Target, the NAD-dependent DNA ligase adenylation domain-containing protein from Thermoactinomyces (possibly one domain of it): MTKYKLTPLERIEALRRNILIHSCLYYVLDSPIWDDATYDAKARELAELQRKYPEEAKRGVYAEEFADFSESVTGFNLPIRGEWVVNKALYLRRLHDEKIKGGRADET
Starting binder, a nanobody of 116 residues: EVQLQASGGGLVQAGGSLRLSCAASRSTISDIDIGWYRQAPGKQRELVASILVLGSTLYPDSVKGRFAISRDNAENTVYLQMNSLKPEDTAVYYCNTDDPLTPRFWGQGTQVTVSS

The predicted pose of the binder on its target:
């Protein structure tokens, strides 16, 4: 099965959500999963995509919140404390913690 | 591997309602985050609703207040209730996991057609 390649709008929506989630993990939950270099690369990619595809940038989830986004915008000031973002971050933290602890350990 | 099947589409008048179903066959629906997506002809696929394991929901402004996503653990199914439908809601609707960075397979989806 060939991997599906994301369209610009799909990629923009994914990056918006991931920027919010990982900023929440870092600033709110003190449990970062991405290192700084990974975050910076994703933020740069999002900013570039929104400039390249301005019609797509007006659409999708969080379009208003990311309207003036640039790679220098700190995640702390984005809407990283909303219920959906916090709950997704908590779920991801749980999966990440279980993956580290239980990779091959659950054989008894 | 999660396998999800969308169903319940059809033809409906503008202003009408329709309820779509997303059934899981190889996973427990309560353990995964689920998104509804749509793709109109010549357009890019877009997220229209998300429901998390913990119950929180997310909608883009284009459907907020008109669409409602819900989960029924006993039936192992996620639903999308679509109200106040407009011709611009005409699309194929898909359900999938809400993890866009994981490699994906998109099934056939279910056609929703809203007549004016």
């Amino acid at each position: 099965m060939t991997k599906y390649k994301l369209t610009p709008l799909e990629r923009i929506e994914a990056l918006r959500r991931n920027i919010l989630i990982h900023s929440c993990l870092y600033y709110v939950l003190d449990s970062p999963i991405w290192d700084d270099a990974t975050y910076d690369a994703k933020a740069r990619e999002l900013a570039e995509l929104q400039r390249k595809y301005p019609e797509e940038a007006k659409r999708g989830v969080y379009a208003e919140e990311f309207a003036d986004f640039s790679e220098s915008v700190t995640g702390f000031n984005l809407p990283i404390r909303g219920e959906w973002v916090v709950n997704k971050a908590l779920y991801l933290r749980r999966l990440h913690d279980e993956k580290i602890k239980g990779g091959r350990a659950d054989e008894t | 591997e999660v396998q999800l099947q969308a169903s319940g589409g059809g033809l409906v008048q503008a202003g009408g309602s329709l309820r779509l179903s997303c059934a899981a066959s190889r996973s427990t629906i309560s353990d995964i985050d689920i998104g509804w997506y749509r793709q109109a002809p010549g357009k890019q696929r877009e997220l229209v609703a998300s429901i998390l394991v913990l119950g929180s929901t997310l909608y883009p402004d284009s459907v907020k207040g008109r669409f409602a996503i819900s989960r029924d653990n006993a039936e192992n199914t996620v639903y999308l209730q679509m109200n106040s439908l407009k011709p611009e809601d005409t699309a194929v609707y898909y359900c999938n996991t809400d993890d866009p960075l994981t490699p994906r397979f998109w099934g056939q989806g279910t056609q929703v057609t809203v007549s004016s």

Q: Where on the target does the nanobody sit, and how far can the answers be trusted?

A: The site is mostly helical. One helical stretch of the target supplies P8 to N18, another supplies E83 to R94, and loops add M1 to T7 and R59 to Y62. It mixes greasy and aromatic surface (L9, V61, Y62, W84, Y91) with charges of both signs (E10, E83, R17, K88). The binder meets it with all three CDRs and part of its framework, where Q44 hydrogen-bonds T7 and E56, R45 forms a salt bridge with E10, and L47 rests against V61. Residues are counted sequentially along each chain, not by an antibody scheme. Every structure and every binding outcome here is computed, not measured, so whether any of these designs really binds is unknown. Each trial changes the reference, meaning the best design so far.

Q: In trial 1, what happens with L52W/L101M?

A: Predicted binding is greatly reduced, and the reference stays as it was. In the reference, the binder's L52, in CDR2, lies against the target's W84, N87 and K88, while L101, in CDR3, rests on N18. With both mutations in place the model finds no reliable placement, so the new contacts cannot be read. Tryptophan is much bulkier than leucine and may not fit the same space, but the two mutations are not separated.

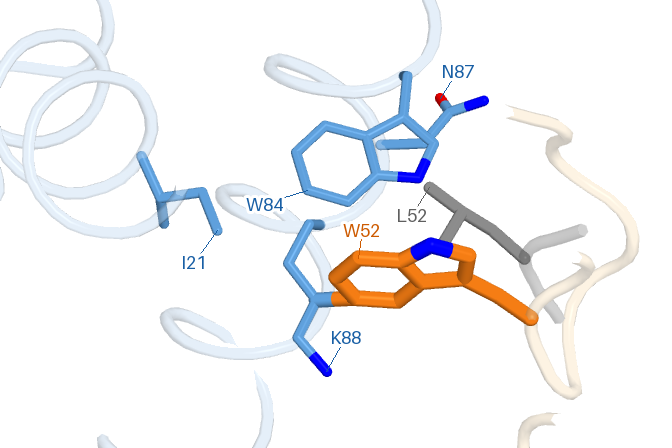
Trial 1, L52W, with the old side chain in gray, the new one in orange and the target's I21, W84, N87 and K88 in blue. In every panel, a dashed line is a polar contact in that particular model; the text goes by what most predictions agree on, which may be fewer bonds.

Q: In trial 2, what does L52Q/F105H do?

A: It leaves predicted binding reduced, so the reference is kept. Q52 gains hydrogen bonds to N87 and to the backbone of W84 and still touches the W84 side chain, but L52's packing against N87 and K88 is gone. In CDR3, F105 rests on M1, whereas H105 sits against K3 instead. The backbone hydrogen bond from D98 to K88 also disappears. Plausibly, the new polar contacts do not repay the lost greasy ones.

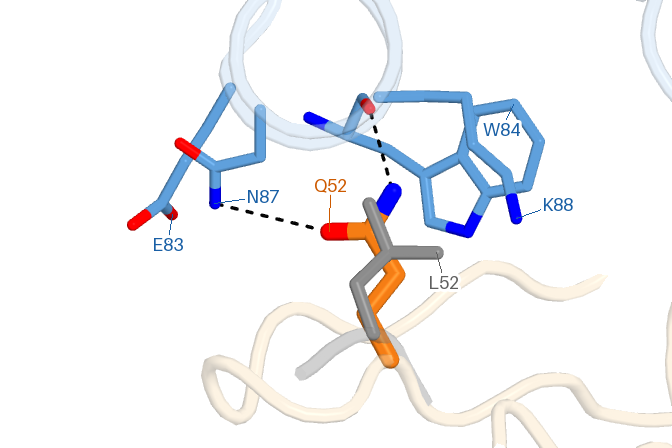
Trial 2, L52Q, shown with the target's E83, W84, N87 and K88.

Q: In trial 3, how does D33T/S56T fare?

A: Badly: predicted binding is greatly reduced and the reference does not change. The binder's D33, in CDR1, forms a salt bridge with K88. S56, in CDR2, hydrogen-bonds E83 and N87 and nestles against E83, W84 and N87. No dependable pose emerges for the double mutant. Threonine carries no charge, so it cannot replace the salt bridge to K88, which may be part of the loss; the share due to S56T is unknown.

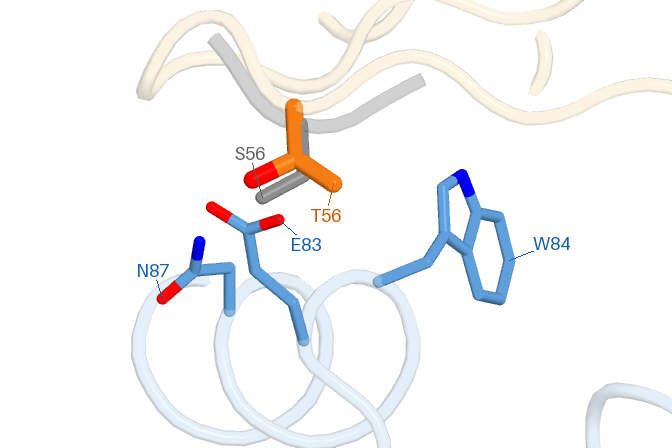
Trial 3, S56T laid onto the earlier design's pose, with the target's E83, W84 and N87.

Q: In trial 4, what is the effect of D33S/S56T?

A: Predicted binding is again greatly reduced, and the reference carries on. The starting contacts are the same: D33 pairs with K88, and S56 bonds to E83 and N87. Once more the model gives no trustworthy arrangement. Serine is as uncharged as threonine, so losing the salt bridge remains a reasonable inference. Because S56T is present in both trials, neither position can be blamed alone.

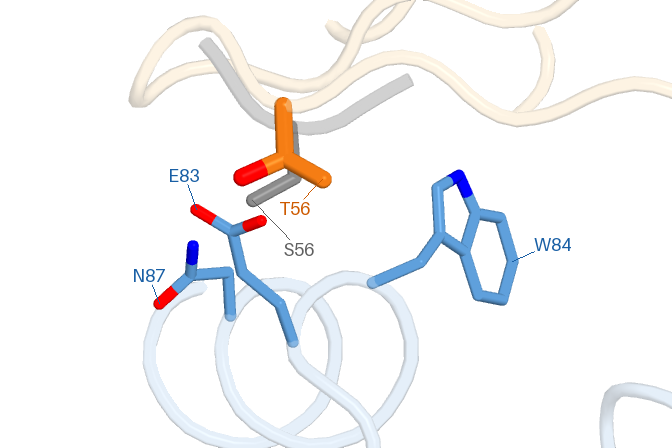
Trial 4, S56T laid onto the earlier design's pose, with the target's E83, W84 and N87.

Q: In trial 5, what does P100I/R104H do?

A: Predicted binding is improved, and this design becomes the reference, carrying I100 and H104 forward. Both positions are in CDR3. P100 rests on A14, while I100 makes only light contact with N18 and K88. R104 grazes Y4, and H104 does the same. These contacts do not explain the gain, and nothing here shows which mutation brings it.

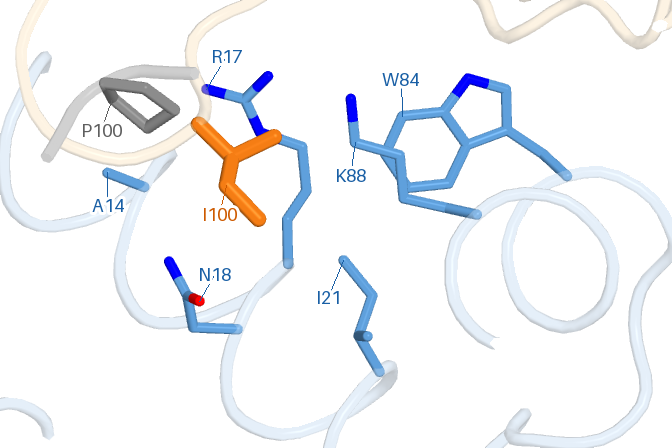
Trial 5, P100I, among the target's A14, R17, N18, I21, W84 and K88.

Q: In trial 6, what follows from S56I/D98R?

A: A great reduction in predicted binding, so the reference is retained. S56 hydrogen-bonds E83 and N87. D98, in CDR3, forms a salt bridge with R17 and a backbone hydrogen bond to K88. The mutant has no pose worth reading. Arginine at 98 would bring a positive charge to a spot already holding R17 and K88, so repulsion is a likely contributor, though S56I may also do harm.

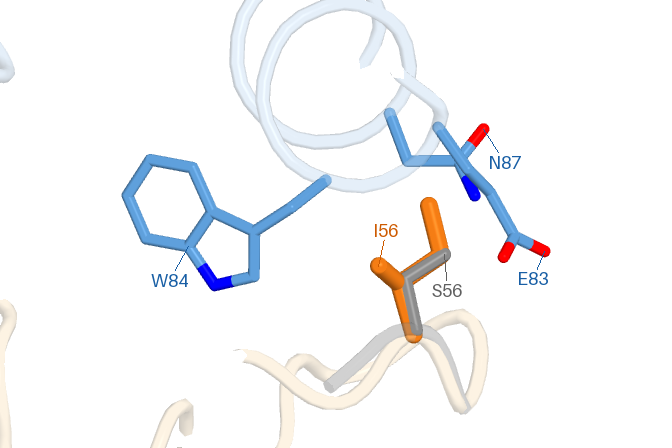
Trial 6, S56I laid onto the earlier design's pose, with the target's E83, W84 and N87.

Q: In trial 7, how does L52D/H104A change things?

A: Predicted binding is greatly reduced; the reference holds. L52 packs against W84, N87 and K88, but D52 keeps only a hydrogen bond to N87. A104 brushes Y4 much as H104 does, and I100 newly reaches L92. The likeliest reason is that a small charged side chain cannot supply the greasy contact leucine makes, although H104A is not tested apart from it.

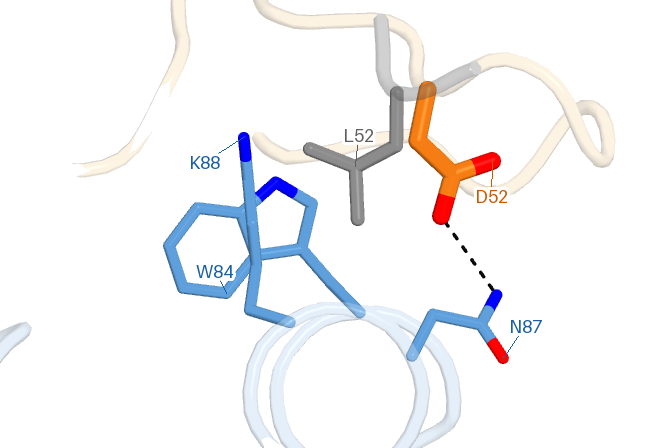
Trial 7, L52D, with the target's W84, N87 and K88.

Q: In trial 8, what does L58D/D98S do?

A: With these mutations predicted binding is greatly reduced, and the reference remains in place. L58, in CDR2, is buried against V61, Y62 and W84, and D98 holds its salt bridge with R17. The model offers no credible pose for the pair. Aspartate puts a charge into a greasy patch while serine removes the charge facing R17, so either change could plausibly hurt.

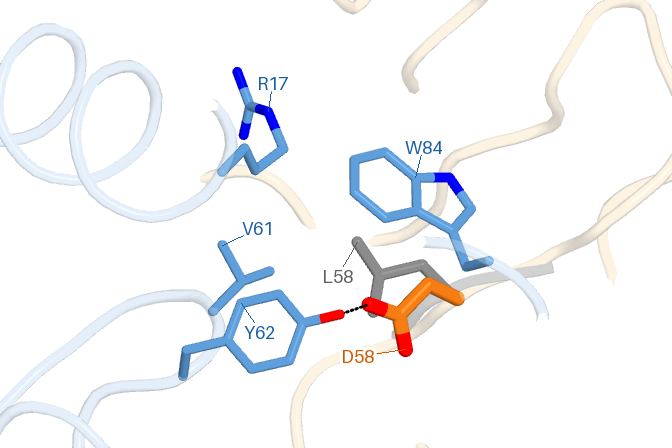
Trial 8, L58D, with the target's R17, V61, Y62 and W84.

Q: In trial 9, what is the result of L58F/I100V?

A: Predicted binding is greatly reduced, and the reference is not replaced. Yet F58 lies against the same V61, Y62 and W84 as L58. V100 shifts its light contact from N18 and K88 to L6 and A14. S56 loses its hydrogen bond to E83 but now packs against N87, while L101 gains A14 and P103 gains K3. So small a change in contacts does not account for so large a drop.

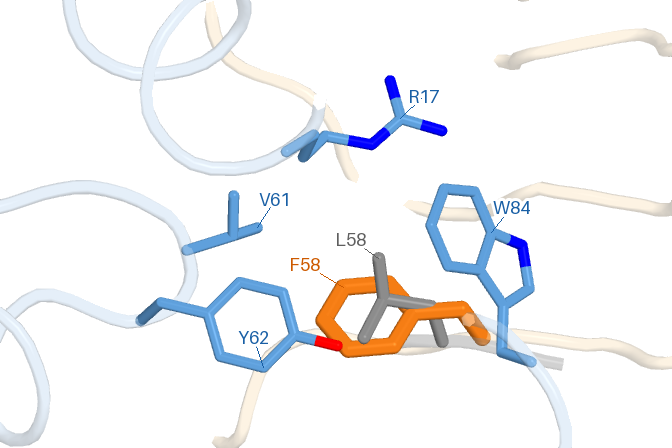
Trial 9, L58F, with the target's R17, V61, Y62 and W84.

Q: In trial 10, how does L52Y/L101V perform?

A: Poorly, with predicted binding greatly reduced and the reference unchanged. L52 covers W84, N87 and K88, and L101 rests on N18. No convincing placement is found for either new side chain. Tyrosine is larger than leucine and carries a polar hydroxyl, which may suit this spot less well, but L101V could share the blame.

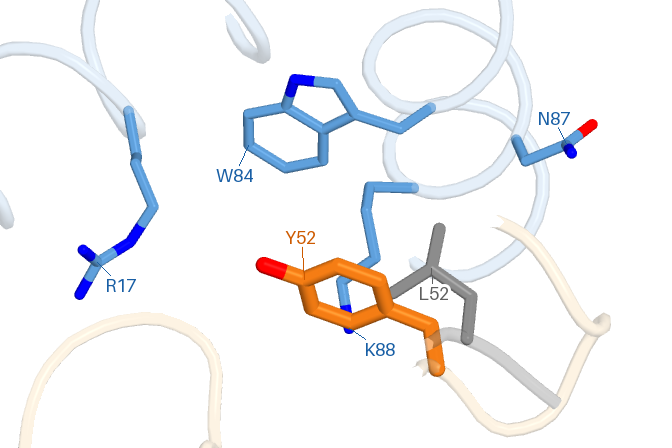
Trial 10, L52Y, with the target's R17, W84, N87 and K88.

Q: In trial 11, what does S56P/L58G bring?

A: Greatly reduced predicted binding, so the reference continues. S56 contributes hydrogen bonds to E83 and N87, and L58 fills the space beside V61, Y62 and W84. The altered loop gets no reliable pose. Proline's side chain cannot hydrogen-bond and glycine has no side chain to pack, so both sets of contacts are probably lost together.

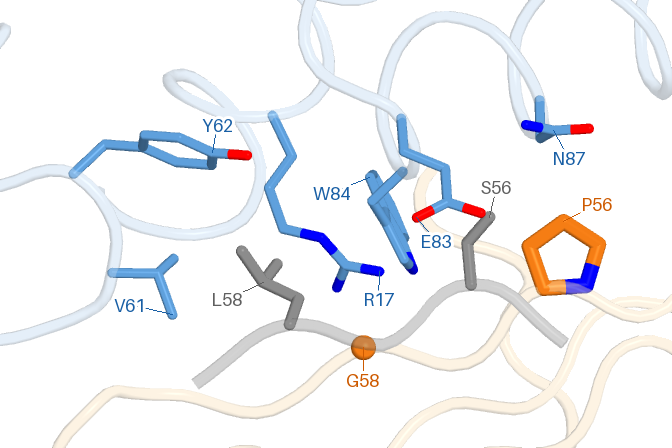
Trial 11, S56P and L58G, with the target's R17, V61, Y62, E83, W84 and N87.

Q: In trial 12, what happens with L58M/D98Y?

A: Predicted binding is greatly reduced, and the reference is untouched. L58 sits on V61, Y62 and W84; D98 pairs with R17 and reaches K88 through its backbone. The model cannot place the mutant with any certainty. Methionine is still greasy, but tyrosine lacks the negative charge that answers R17, which makes D98Y a plausible, unproven source of the loss.

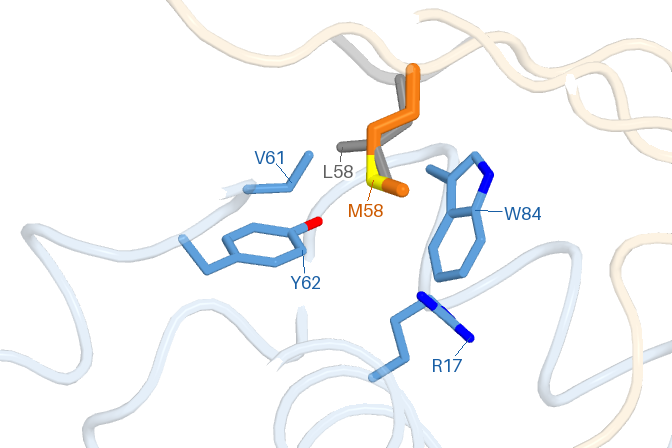
Trial 12, L58M, with the target's R17, V61, Y62 and W84.

Q: In trial 13, what does T57I/H104N do?

A: Predicted binding is essentially unchanged, and the reference is kept. T57, in CDR2, only skims W84, and I57 does likewise. N104 forms a backbone-to-backbone hydrogen bond with Y4, where H104 makes only light contact. S56 packs against N87 and F105 against M1, but S56 loses its hydrogen bond to E83. These small gains and losses may simply offset each other.

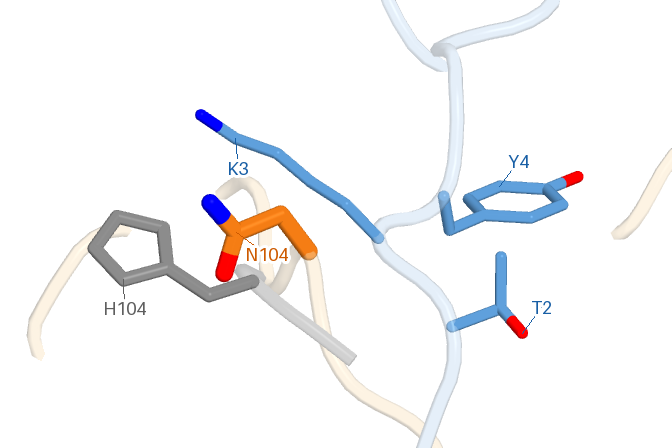
Trial 13, H104N, with the target's T2, K3 and Y4.

Q: In trial 14, how does L54F/D98E turn out?

A: Predicted binding is improved, and this design becomes the new reference, now with F54 and E98. In CDR2, L54 touches N87 alone, whereas F54 spreads over N87, L90, Y91 and R94. At 98, the salt bridge with R17 is kept and one with K88 is added; the backbone hydrogen bond moves from K88 to R17, and the side chain also meets W84. The longer acid and the larger aromatic ring both plausibly help, but their shares are not separated.

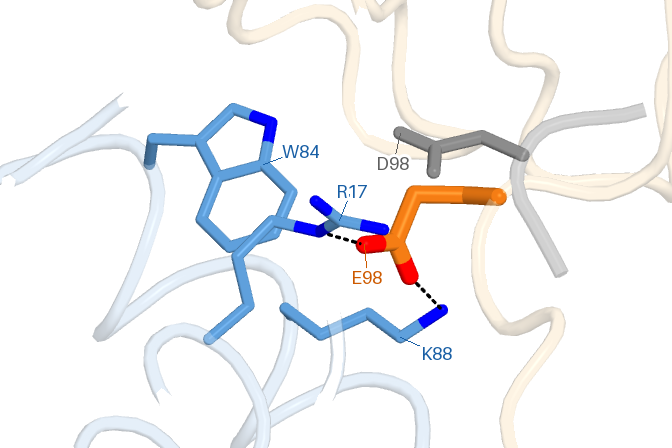
Trial 14, D98E, with the target's R17, W84 and K88.

Q: In trial 15, what is the effect of S50H/E98G?

A: Predicted binding is greatly reduced, leaving the reference as it stands. H50, in CDR2, keeps S50's hydrogen bond and packing with W84. G98, by contrast, retains only a faint contact with R17, so both of E98's salt bridges are gone. D33 no longer packs against K88 and Y91, nor L47 against R17, despite a few new contacts elsewhere. Loss of the acidic side chain is the likeliest reason.

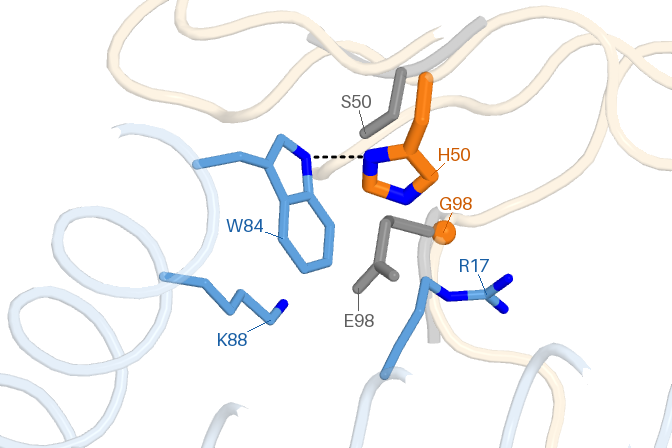
Trial 15, E98G and S50H, with the target's R17, W84 and K88.

Q: In trial 16, what does E98N/P103R do?

A: It makes for greatly reduced predicted binding, and the reference stands. E98 bridges R17 and K88, while P103, in CDR3, just meets T2. The mutant's pose is too uncertain to interpret. Asparagine is polar but uncharged, so it cannot form those salt bridges; whether R103 adds to the damage is unclear.

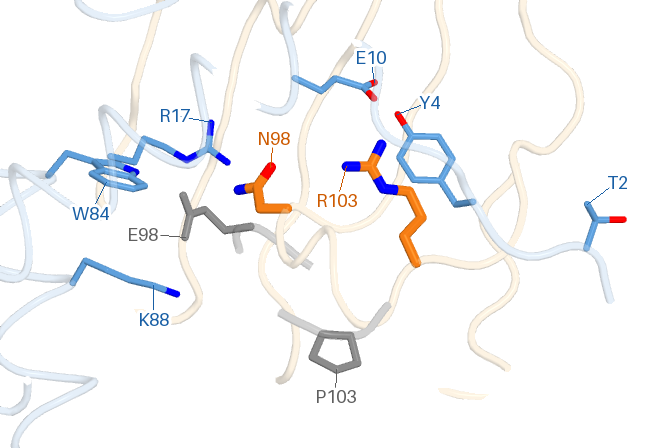
Trial 16, E98N and P103R, with the target's T2, Y4, E10, R17, W84 and K88.

Q: In trial 17, how does S56R/L58F fare?

A: Predicted binding is greatly reduced, and the reference survives. S56 bonds to E83 and N87, with L58 beside it on V61, Y62 and W84. Neither replacement receives a dependable position. Arginine's charge could in principle suit E83, but its much greater size may not fit where serine does; L58F is a second possible cause.

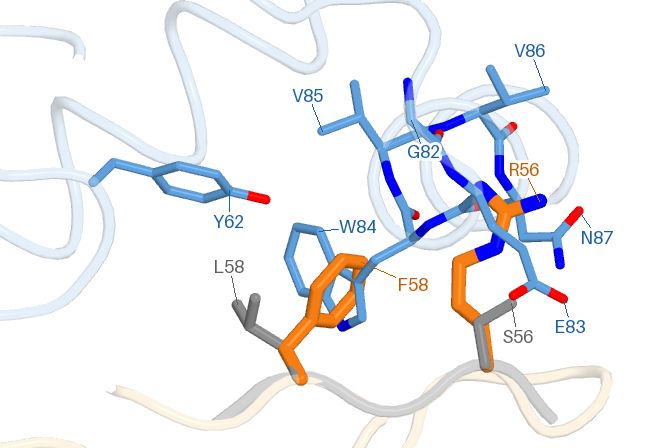
Trial 17, S56R and L58F laid onto the earlier design's pose, with the target's Y62, G82, E83, W84, V85, V86 and N87.

Q: Which design is best overall?

A: It is the reference set in trial 14, which differs from the start by L54F, D98E, P100I and R104H. Its predicted binding is greatly improved over the starting design.

Final binder: EVQLQASGGGLVQAGGSLRLSCAASRSTISDIDIGWYRQAPGKQRELVASILVFGSTLYPDSVKGRFAISRDNAENTVYLQMNSLKPEDTAVYYCNTEDILTPHFWGQGTQVTVSS

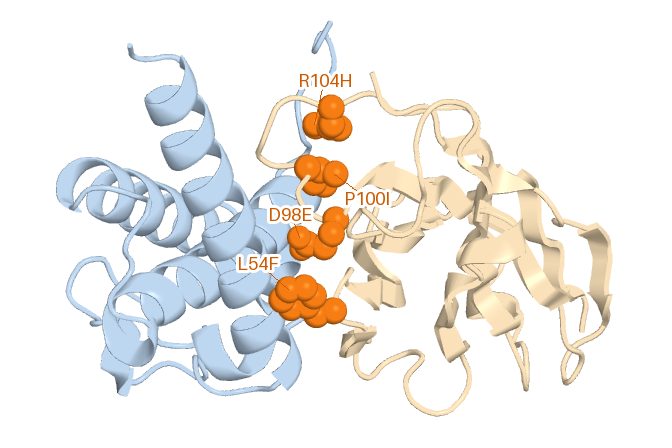
The whole final complex, with the target in pale blue, the binder in pale orange and the side chains that differ from the start as orange spheres.

Q: What does this target want from a binder?

A: The predictions favor an acid at binder position 98, facing the target's R17 and K88. Glutamate appears in the best design, while arginine, serine, tyrosine, glycine and asparagine all come with large losses, though always beside a second mutation. D33 likewise faces K88, and both uncharged replacements do badly, each time together with S56T.

In CDR2, the predictions favor leucine at 52, against W84, N87 and K88, and at 58, against V61, Y62 and W84. Larger aromatics, polar glutamine and charged aspartate all fare worse at 52. At 58, aspartate, glycine, methionine and phenylalanine do too, even though phenylalanine can keep the same contacts. Small, polar serine is favored at 56, near E83 and N87; threonine, isoleucine, proline and arginine all accompany large losses. A broad aromatic at 54 looks promising across N87, L90, Y91 and R94, but it is tried only alongside D98E.

The gain that comes with I100 and H104 is real in the predictions but unexplained by contacts, so it is weak ground for a rule. The framework contacts of Q44, R45 and L47 persist in the best design and are never mutated; keeping them is prudent rather than proven. What to avoid, on this evidence, is removing the acid at 98 or placing a positive charge there, and putting charge, or no side chain at all, into the greasy contacts around W84.